# Interface mutations in a minibinder against a DUF4390 domain-containing protein

The starting design was a 74-residue minibinder that laid its β-strands against a largely β-stranded surface of the DUF4390 domain-containing protein from Desulfovibrio psychrotolerans. All structures and binding effects described here were computed rather than measured.

Target sequence: MVLLCLGTVARAEPVREILPFSIHGVRLGDRLRDVTARFPQLRTSSLRTRDGVLLGVRAHTQQGYSDGGFFSVLFQPEDMGGGAWNVTLNTRRRSPDERLENVLARHVEQYGPYDLLCRVSYAGHAVYHIYWGSAPADCSAPGMRPATAHLYLNLVLGSWTEEFLVLSAPMFGGGVTPE

Starting binder sequence: MSRKLDKSDPNYQKVAPAIERAGLDPDNVLLALPVVMPDGEEATLVFIEDPDTGAVDAYIFTEDELLAETEENN

Predicted structure:
């Protein structure tokens, strides 16, 4: 009788299923047809390795930096689930009075407290790396090797505020076994 | 008006040789992110601006491709 409690008590959810984040209403696992129906102006194209191996489909804006950025969603191949695994929003705005705390407050209001913030100083500007969900252990190596689903902000502050907001998970396929 | 990844950024140094071998200009790279391939191997997702159109393309470079250039030590 006691062993039945062990079989029914705990349910581990996959980490990516418990991430409540979205960018423009797009979540990890969303389907190409639903995203393109919601954003009919997005163009679709192939995502490939350098050797030409097809890795899935990309739905994206045609716009570059000249009109304030881009929006991009990467989808698994259909035989691997066909879901969104990377959502990237790039925005750029002229903001000579913008401060880090104001940008962070807006994102924290939407996504909750971040788990790690790293600052890298360059001549004439600073770059910030902010992580929610999965994060590096510390800031000793700028840039991140995400092992699990996460939200990431790359923020550049100067005469312009430039943001790359990335919601990403590993592109799981038949070769990865959950622990 | 283009913003490019800083050349002192470790992600730039990691991807730039592979970008050049692909016939692309590493000065147009906007963002480089570590990702995990379907087989569990690590790779790098790169967003690159097309300088003629302003469109942003995405490429994935495998770890073997990235490391082959950095191991020659020419």
């Amino acid at each position: 009788m006691v062993l039945l409690c062990l079989g029914t008590v705990a349910r581990a959810e996959p980490v990516r299923e418990i991430l409540p984040f979205s960018i423009h209403g797009v979540r990890l696992g969303d389907r190409l047809r639903d995203v393109t129906a919601r954003f009919p102006q997005l163009r679709t194209s192939s995502l490939r390795t350098r050797d030409g191996v097809l890795l899935g489909v990309r739905a994206h804006t045609q716009q570059g930096y000249s009109d304030g950025g881009f929006f991009s969603v990467l989808f698994q191949p259909e035989d691997m689930g066909g879901g969104a695994w990377n959502v990237t929003l790039n925005t750029r705005r002229r903001s000579p009075d913008e401060r880090l705390e104001n940008v962070l407050a807006r994102h924290v209001e939407q996504y909750g407290p971040y788990d790690l913030l790293c600052r890298v100083s360059y001549a004439g500007h600073a770059v910030y790396h902010i992580y929610w969900g999965s994060a590096p252990a510390d800031c000793s190596a700028p840039g991140m090797r995400p092992a699990t689903a996460h939200l990431y902000l790359n923020l550049v502050l100067g005469s312009w505020t430039e943001e790359f907001l990335v919601l990403s998970a590993p592109m799981f396929g038949g070769g990865v076994t959950p622990e | 008006m283009s913003r490019k990844l800083d050349k002192s950024d470790p992600n730039y140094q990691k991807v730039a040789p592979a970008i050049e071998r692909a016939g692309l200009d590493p000065d147009n790279v906007l963002l480089a992110l570590p990702v995990v391939m379907p087989d569990g191997e690590e790779a790098t997702l790169v967003f690159i601006e097309d300088p003629d159109t302003g469109a942003v393309d995405a490429y994935i470079f495998t770890e073997d491709e990235l490391l082959a250039e950095t191991e020659e030590n020419n």

On binder strand 1, L30, L31, L33 and V35 covered a patch that included target F164, Y152, V166 and W85. On strand 2, binder L45 met target L74, and binder F47 lay against target F70 and T88. On strand 3, binder I60 contacted target L47, L55 and W85. Salt bridges bordered this mostly hydrophobic face, joining binder R3, E42 and E65 to target E162, R145 and R50, respectively. This design served as the first lead.

## The hydrophobic face

The predicted effect of L45A was, in a word, severe: the variant fell far below the starting design. Alanine kept no stable target contact where the strand 2 leucine had rested on target L74, and binder P34 also lost target M144. Removing three carbons probably left a gap in the nonpolar packing.

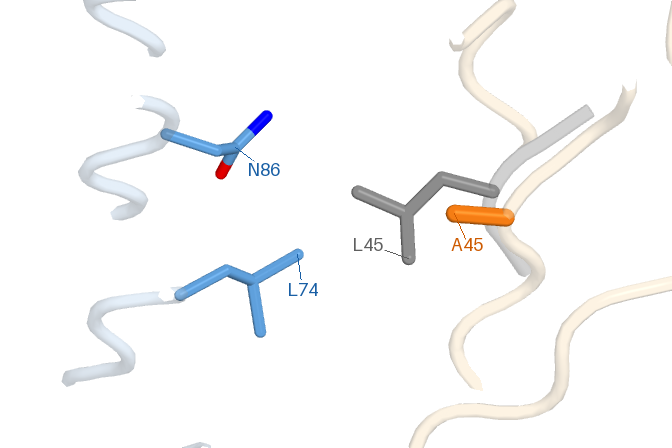
Binder L45A beside target L74 and N86, with the old side chain in gray, the new one in orange and target residues in blue. The close-ups each come from a single predicted structure, whose polar contacts are dashed; some don't hold up in repeat predictions, and the text doesn't count them.

The L45F variant was expected to bind far more weakly than the current lead. It could not be placed reliably on the target, so its contacts were unknown. Together with the alanine result, this suggested that the space beside target L74 suited the size and shape of leucine and could not accept a rigid aromatic ring.

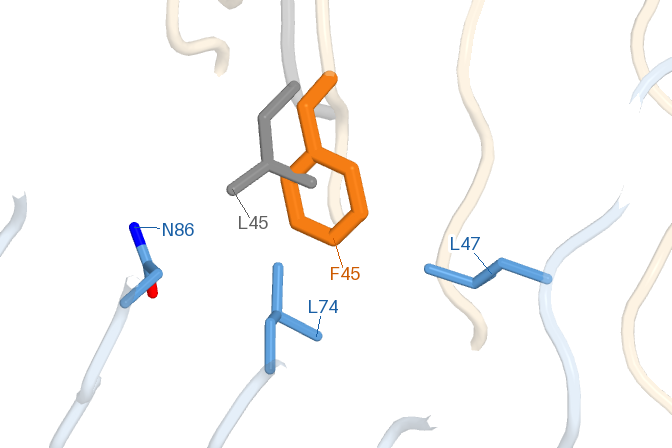
Binder L45F with target L47, L74 and N86.

The modelled affinity conferred by I60F trailed that of the current lead. On strand 3, phenylalanine retained the isoleucine's contacts with target L47, L55 and W85 and also reached M171. Elsewhere, binder L33 gained target R145 while binder P34 lost target M144. These contacts did not readily explain the decline, although the larger ring may have shifted how the sheet sat.

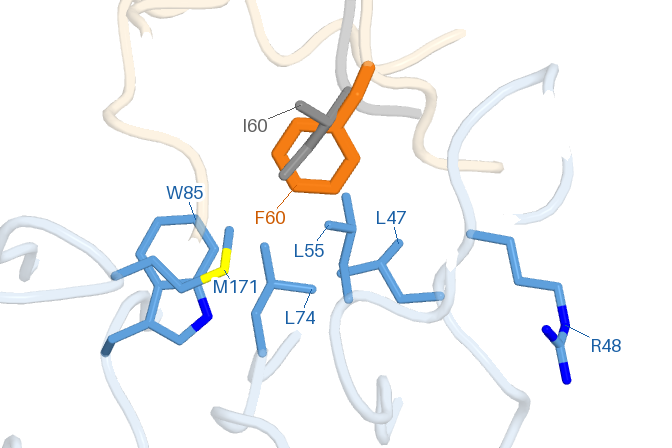
Binder I60F with target L47, L55, W85, M171 and their neighbours.

Relative to the current lead, F47S/A55Y greatly weakened the predicted association, and no dependable binding arrangement emerged. Serine removed the strand 2 ring that had covered target F70 and T88, while tyrosine added bulk at a strand 3 position that had only grazed target Q62. Loss of aromatic packing was a plausible cause, but neither mutation was tested alone.

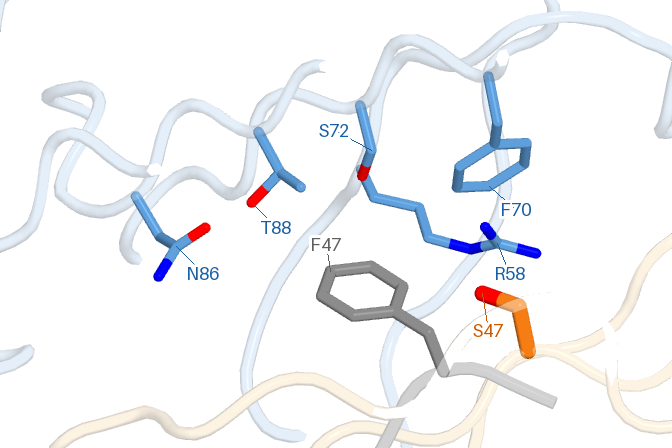
Binder F47S with target R58, F70, S72, N86 and T88.

The affinity of the F47I/E65Q variant was predicted to sink far below that of the current lead. Its position on the target was uncertain. Isoleucine preserved hydrophobicity but lacked the flat ring that had met target F70 and T88, and glutamine on strand 4 lacked the charge for the salt bridge with target R50. Both variants that replaced binder F47 thus fared badly, suggesting a need for the ring, although each carried a second mutation.

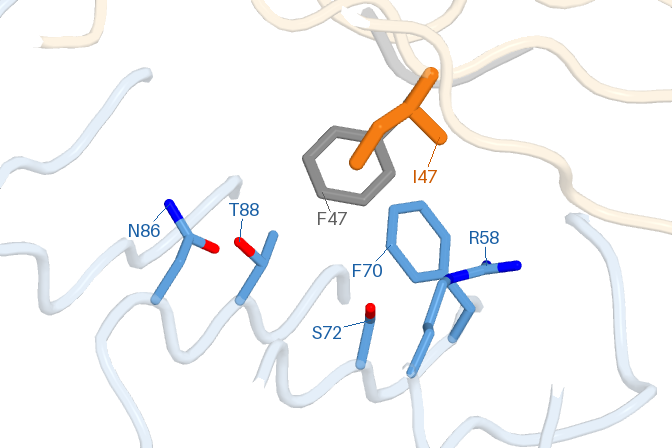
Binder F47I, laid onto the earlier design's pose, with target F70, T88 and nearby residues.

In brief, the computed verdict on L45K was much worse binding. The leucine's contact with target L74 gave way to a complex with no well-defined arrangement. Lysine would probably have had to bury its charge in nonpolar surroundings, at a considerable cost in lost hydration. Smaller, larger and charged replacements had all done poorly here, and the starting design remained the current lead.

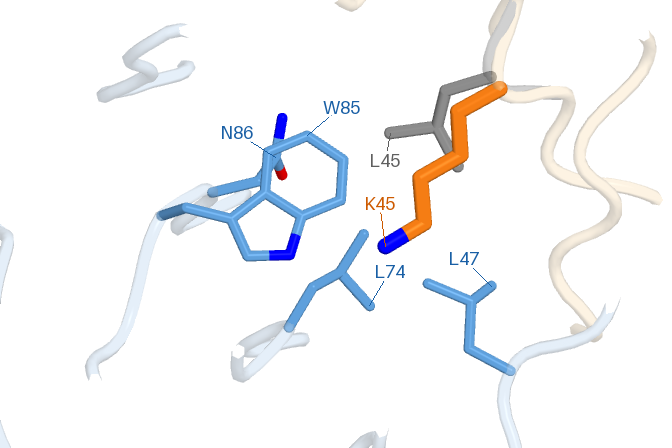
Binder L45K, superposed on the earlier design's pose, with target L47, L74, W85 and N86.

## The flanking strands

The D57N variant was expected to bind more strongly than the current lead and was carried forward. Aspartate and asparagine at this strand 3 position both made only marginal contact with target R58. The mutation removed a negative charge while preserving size, but the contacts offered no explanation for the gain.

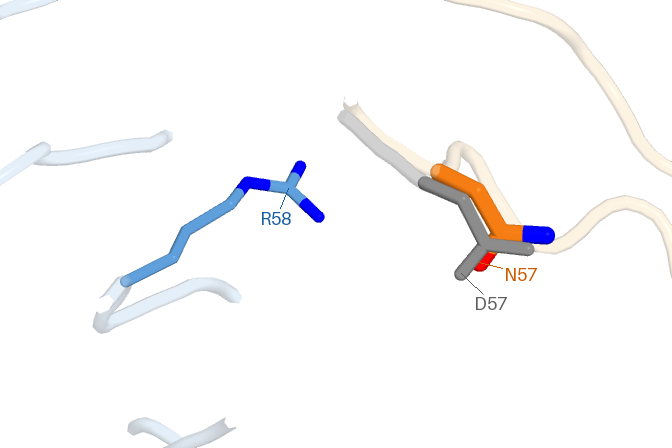
Binder D57N beside target R58.

The predicted affinity conferred by P34W fell short of that of the current lead. Tryptophan on strand 1 lay against target M144 and R145, as proline had, and a backbone hydrogen bond from binder M1 to target R92 disappeared. The much larger side chain found no new partner, and the strand may also have missed proline's backbone constraint.

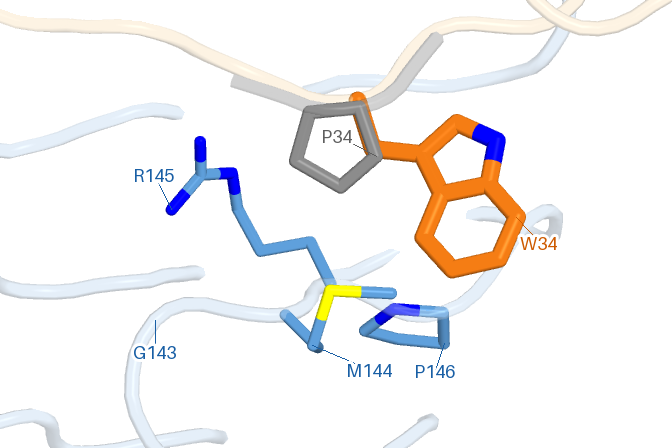
Binder P34W with target G143, M144, R145 and P146.

Relative to the current lead, L67I strengthened the modelled association and was retained. Leucine on strand 4 had made no persistent target contact, whereas isoleucine formed a backbone-to-backbone hydrogen bond with target R50. Binder E69 formed another with target R48, and binder A68 and T70 settled against target L47. Contacts of binder L31 with target N154 and binder I60 with target W85 were lost. Because β-branched residues favor extended backbones, isoleucine may have helped strand 4 pair with the target strand, so that the benefit came through the main chain and neighbouring residues.

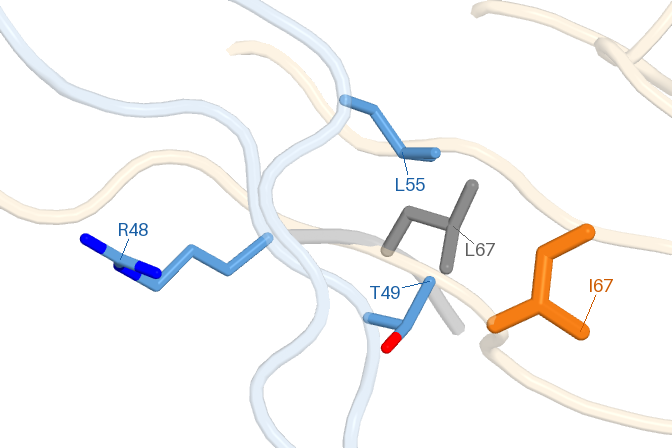
Binder L67I with target R48, T49 and L55.

The affinity of the L5I/A58V variant was predicted to rise above that of the current lead, and both mutations were kept. In the binder's N-terminal loop, residue 5 only brushed target Y122 before and after. On strand 3, valine rested on target R58 as alanine had, while binder P38 lost target M80. Valine may have covered the arginine's aliphatic stem more fully or stabilized the strand, but this variant alone could not separate the two mutations.

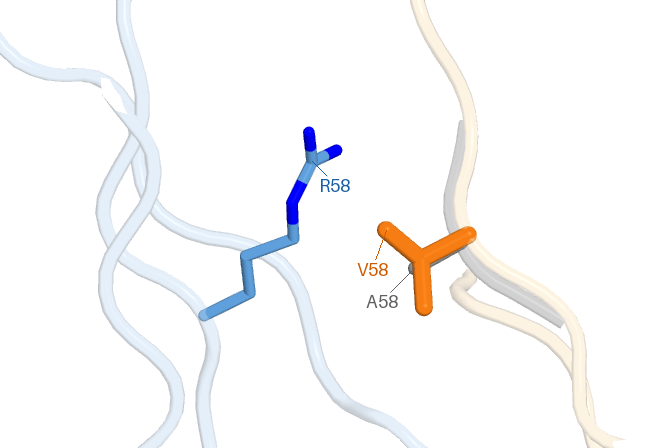
Binder A58V against target R58.

In a word, the predicted effect of E71Y was neutral, and it was not adopted. This strand 4 position kept its backbone pairing with target S46 but exchanged a salt bridge with target R48 for packing against the same arginine. Binder R3 and E49 gained hydrogen bonds with target Y65 and S66, respectively. The new interactions apparently did no more than offset the lost ion pair.

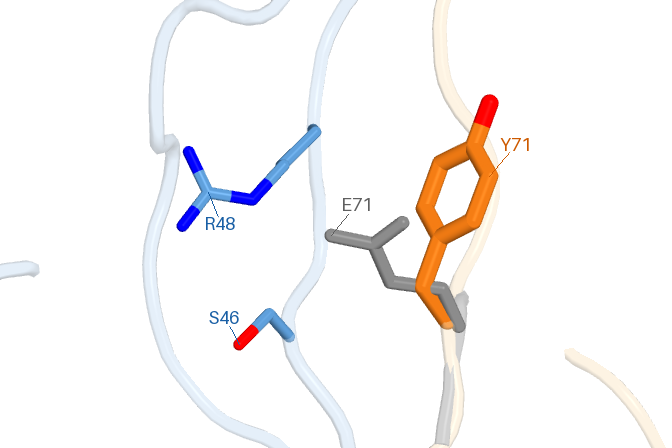
Binder E71Y with target S46 and R48.

## The loops and adjoining strand positions

The I5L variant was expected to bind on par with the current lead, which therefore kept I5. Restoring leucine removed the loop's glancing contact with target Y122, and binder P38 regained target M80. Since this reversion left binder V58 in place at no evident cost, it pointed to A58V as the source of the earlier joint gain.

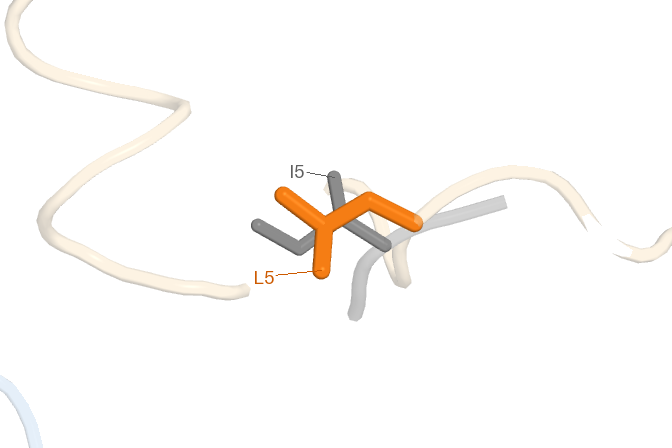
Binder I5L, with no target residue near enough to be drawn.

The computed affinity conferred by R3Y/V58R lagged far behind that of the current lead. In the loop, binder R3 had formed a salt bridge with target E162 and a hydrogen bond with target N90, while lying against the like-charged target R92. Tyrosine instead contacted target H125, V156, W160 and E162, with hydrogen bonds to the last two but no ion pair.

On strand 3, the new arginine reached target F70 and S72 but placed its positive charge close to target R58, which lost its hydrogen bond with the backbone of binder V56. New contacts from binder S2, A55 and N74 did not compensate. Charge repulsion, loss of the salt bridge, or both could have been responsible.

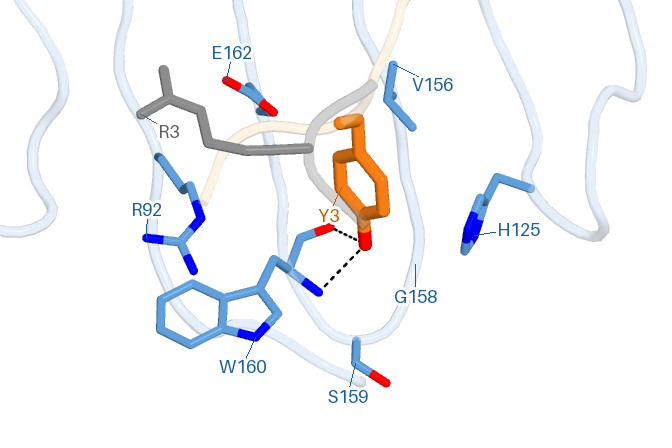
Binder R3Y with target R92, H125, V156, W160, E162 and adjacent residues.

Relative to the current lead, P38V left the predicted association essentially unaltered and was set aside. Proline in the loop after strand 1 had touched target L55, whereas valine touched target M80 and G174. Binder P10 also lost target P142. One small nonpolar contact seemed to have been traded for another of similar value.

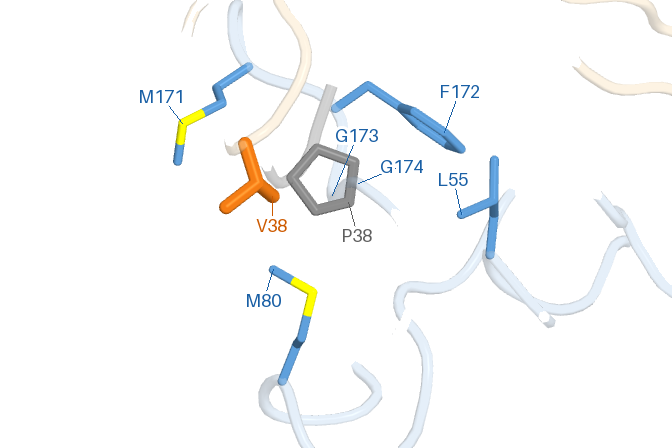
Binder P38V with target L55, M80 and M171 through G174.

The affinity of the L31V/E72T variant was predicted to drop below that of the current lead. Valine on strand 1 preserved the leucine's contact with target F164. Threonine on strand 4, however, lost the glutamate's salt bridge with target R43 and found no lasting partner, and binder N73 lost a hydrogen bond with target S46. Binder R3, L33 and P38 gained contacts elsewhere. A loosened end of strand 4 was the likelier explanation, although a cost from shortening binder L31 could not be excluded.

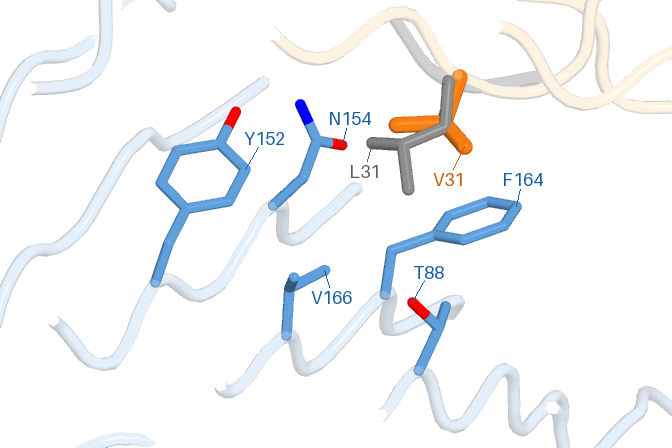
Binder L31V with target T88, Y152, N154, F164 and V166.

The modelled effect of M1Q was best summarized as neutral, and the current lead stood. The N-terminal methionine had no consistent partner, whereas glutamine lay against target W160. Binder P38 gained target M80, and binder N73 lost its packing with target T44. A contact made by a presumably mobile terminus appeared to be worth little.

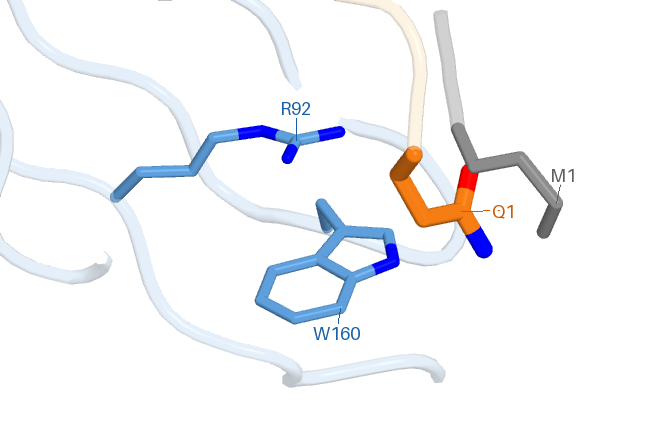
Binder M1Q with target R92 and W160, the old binder laid onto the new pose.

The M1A variant was expected to bind about as well as the current lead and was not taken forward. Unlike the unengaged methionine, alanine touched target W160 and made a backbone hydrogen bond with target R92, while binder P10 lost target P142. As with glutamine, additional contact at the terminus brought no net predicted benefit.

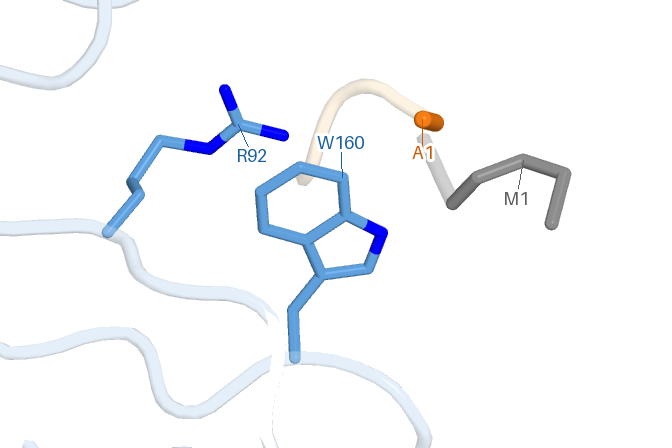
Binder M1A with target R92 and W160, the old binder superposed on the new pose.

## The complete interface

The best design carried L5I/D57N/A58V/L67I. It was predicted to bind far better than the starting design, and its interface was modelled with confidence.

Final binder sequence: MSRKIDKSDPNYQKVAPAIERAGLDPDNVLLALPVVMPDGEEATLVFIEDPDTGAVNVYIFTEDELIAETEENN

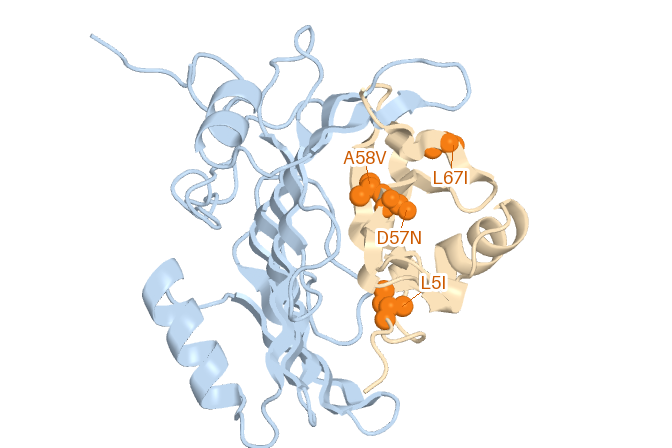
The whole final complex, with the target in pale blue, the binder in pale orange and side chains that differ from the start as orange spheres.

The predictions favored a closely fitted hydrophobic face, with binder L45 against target L74 and, less certainly, an aromatic ring at binder position 47 against target F70 and T88. Isoleucine was preferred to phenylalanine at binder position 60, and proline to tryptophan at 34. Aliphatic residues on strand 1 covered target F164, Y152, V166 and W85. Beside target R58, the favored binder residues were uncharged N57 and V58.

At the edge, the predictions favored β-branched isoleucine at binder position 67, with strand 4 paired along the backbone of target S46, R48 and R50. The salt bridges from binder R3 to target E162 and binder E72 to target R43 appeared worth keeping, though that evidence came from double mutations. Binder positions 1, 5, 38 and 71 tolerated the replacements tried. The changes to avoid were shrinking, enlarging or charging binder L45, adding aromatic bulk at positions 34 and 60, and probably placing a positive charge opposite target R58.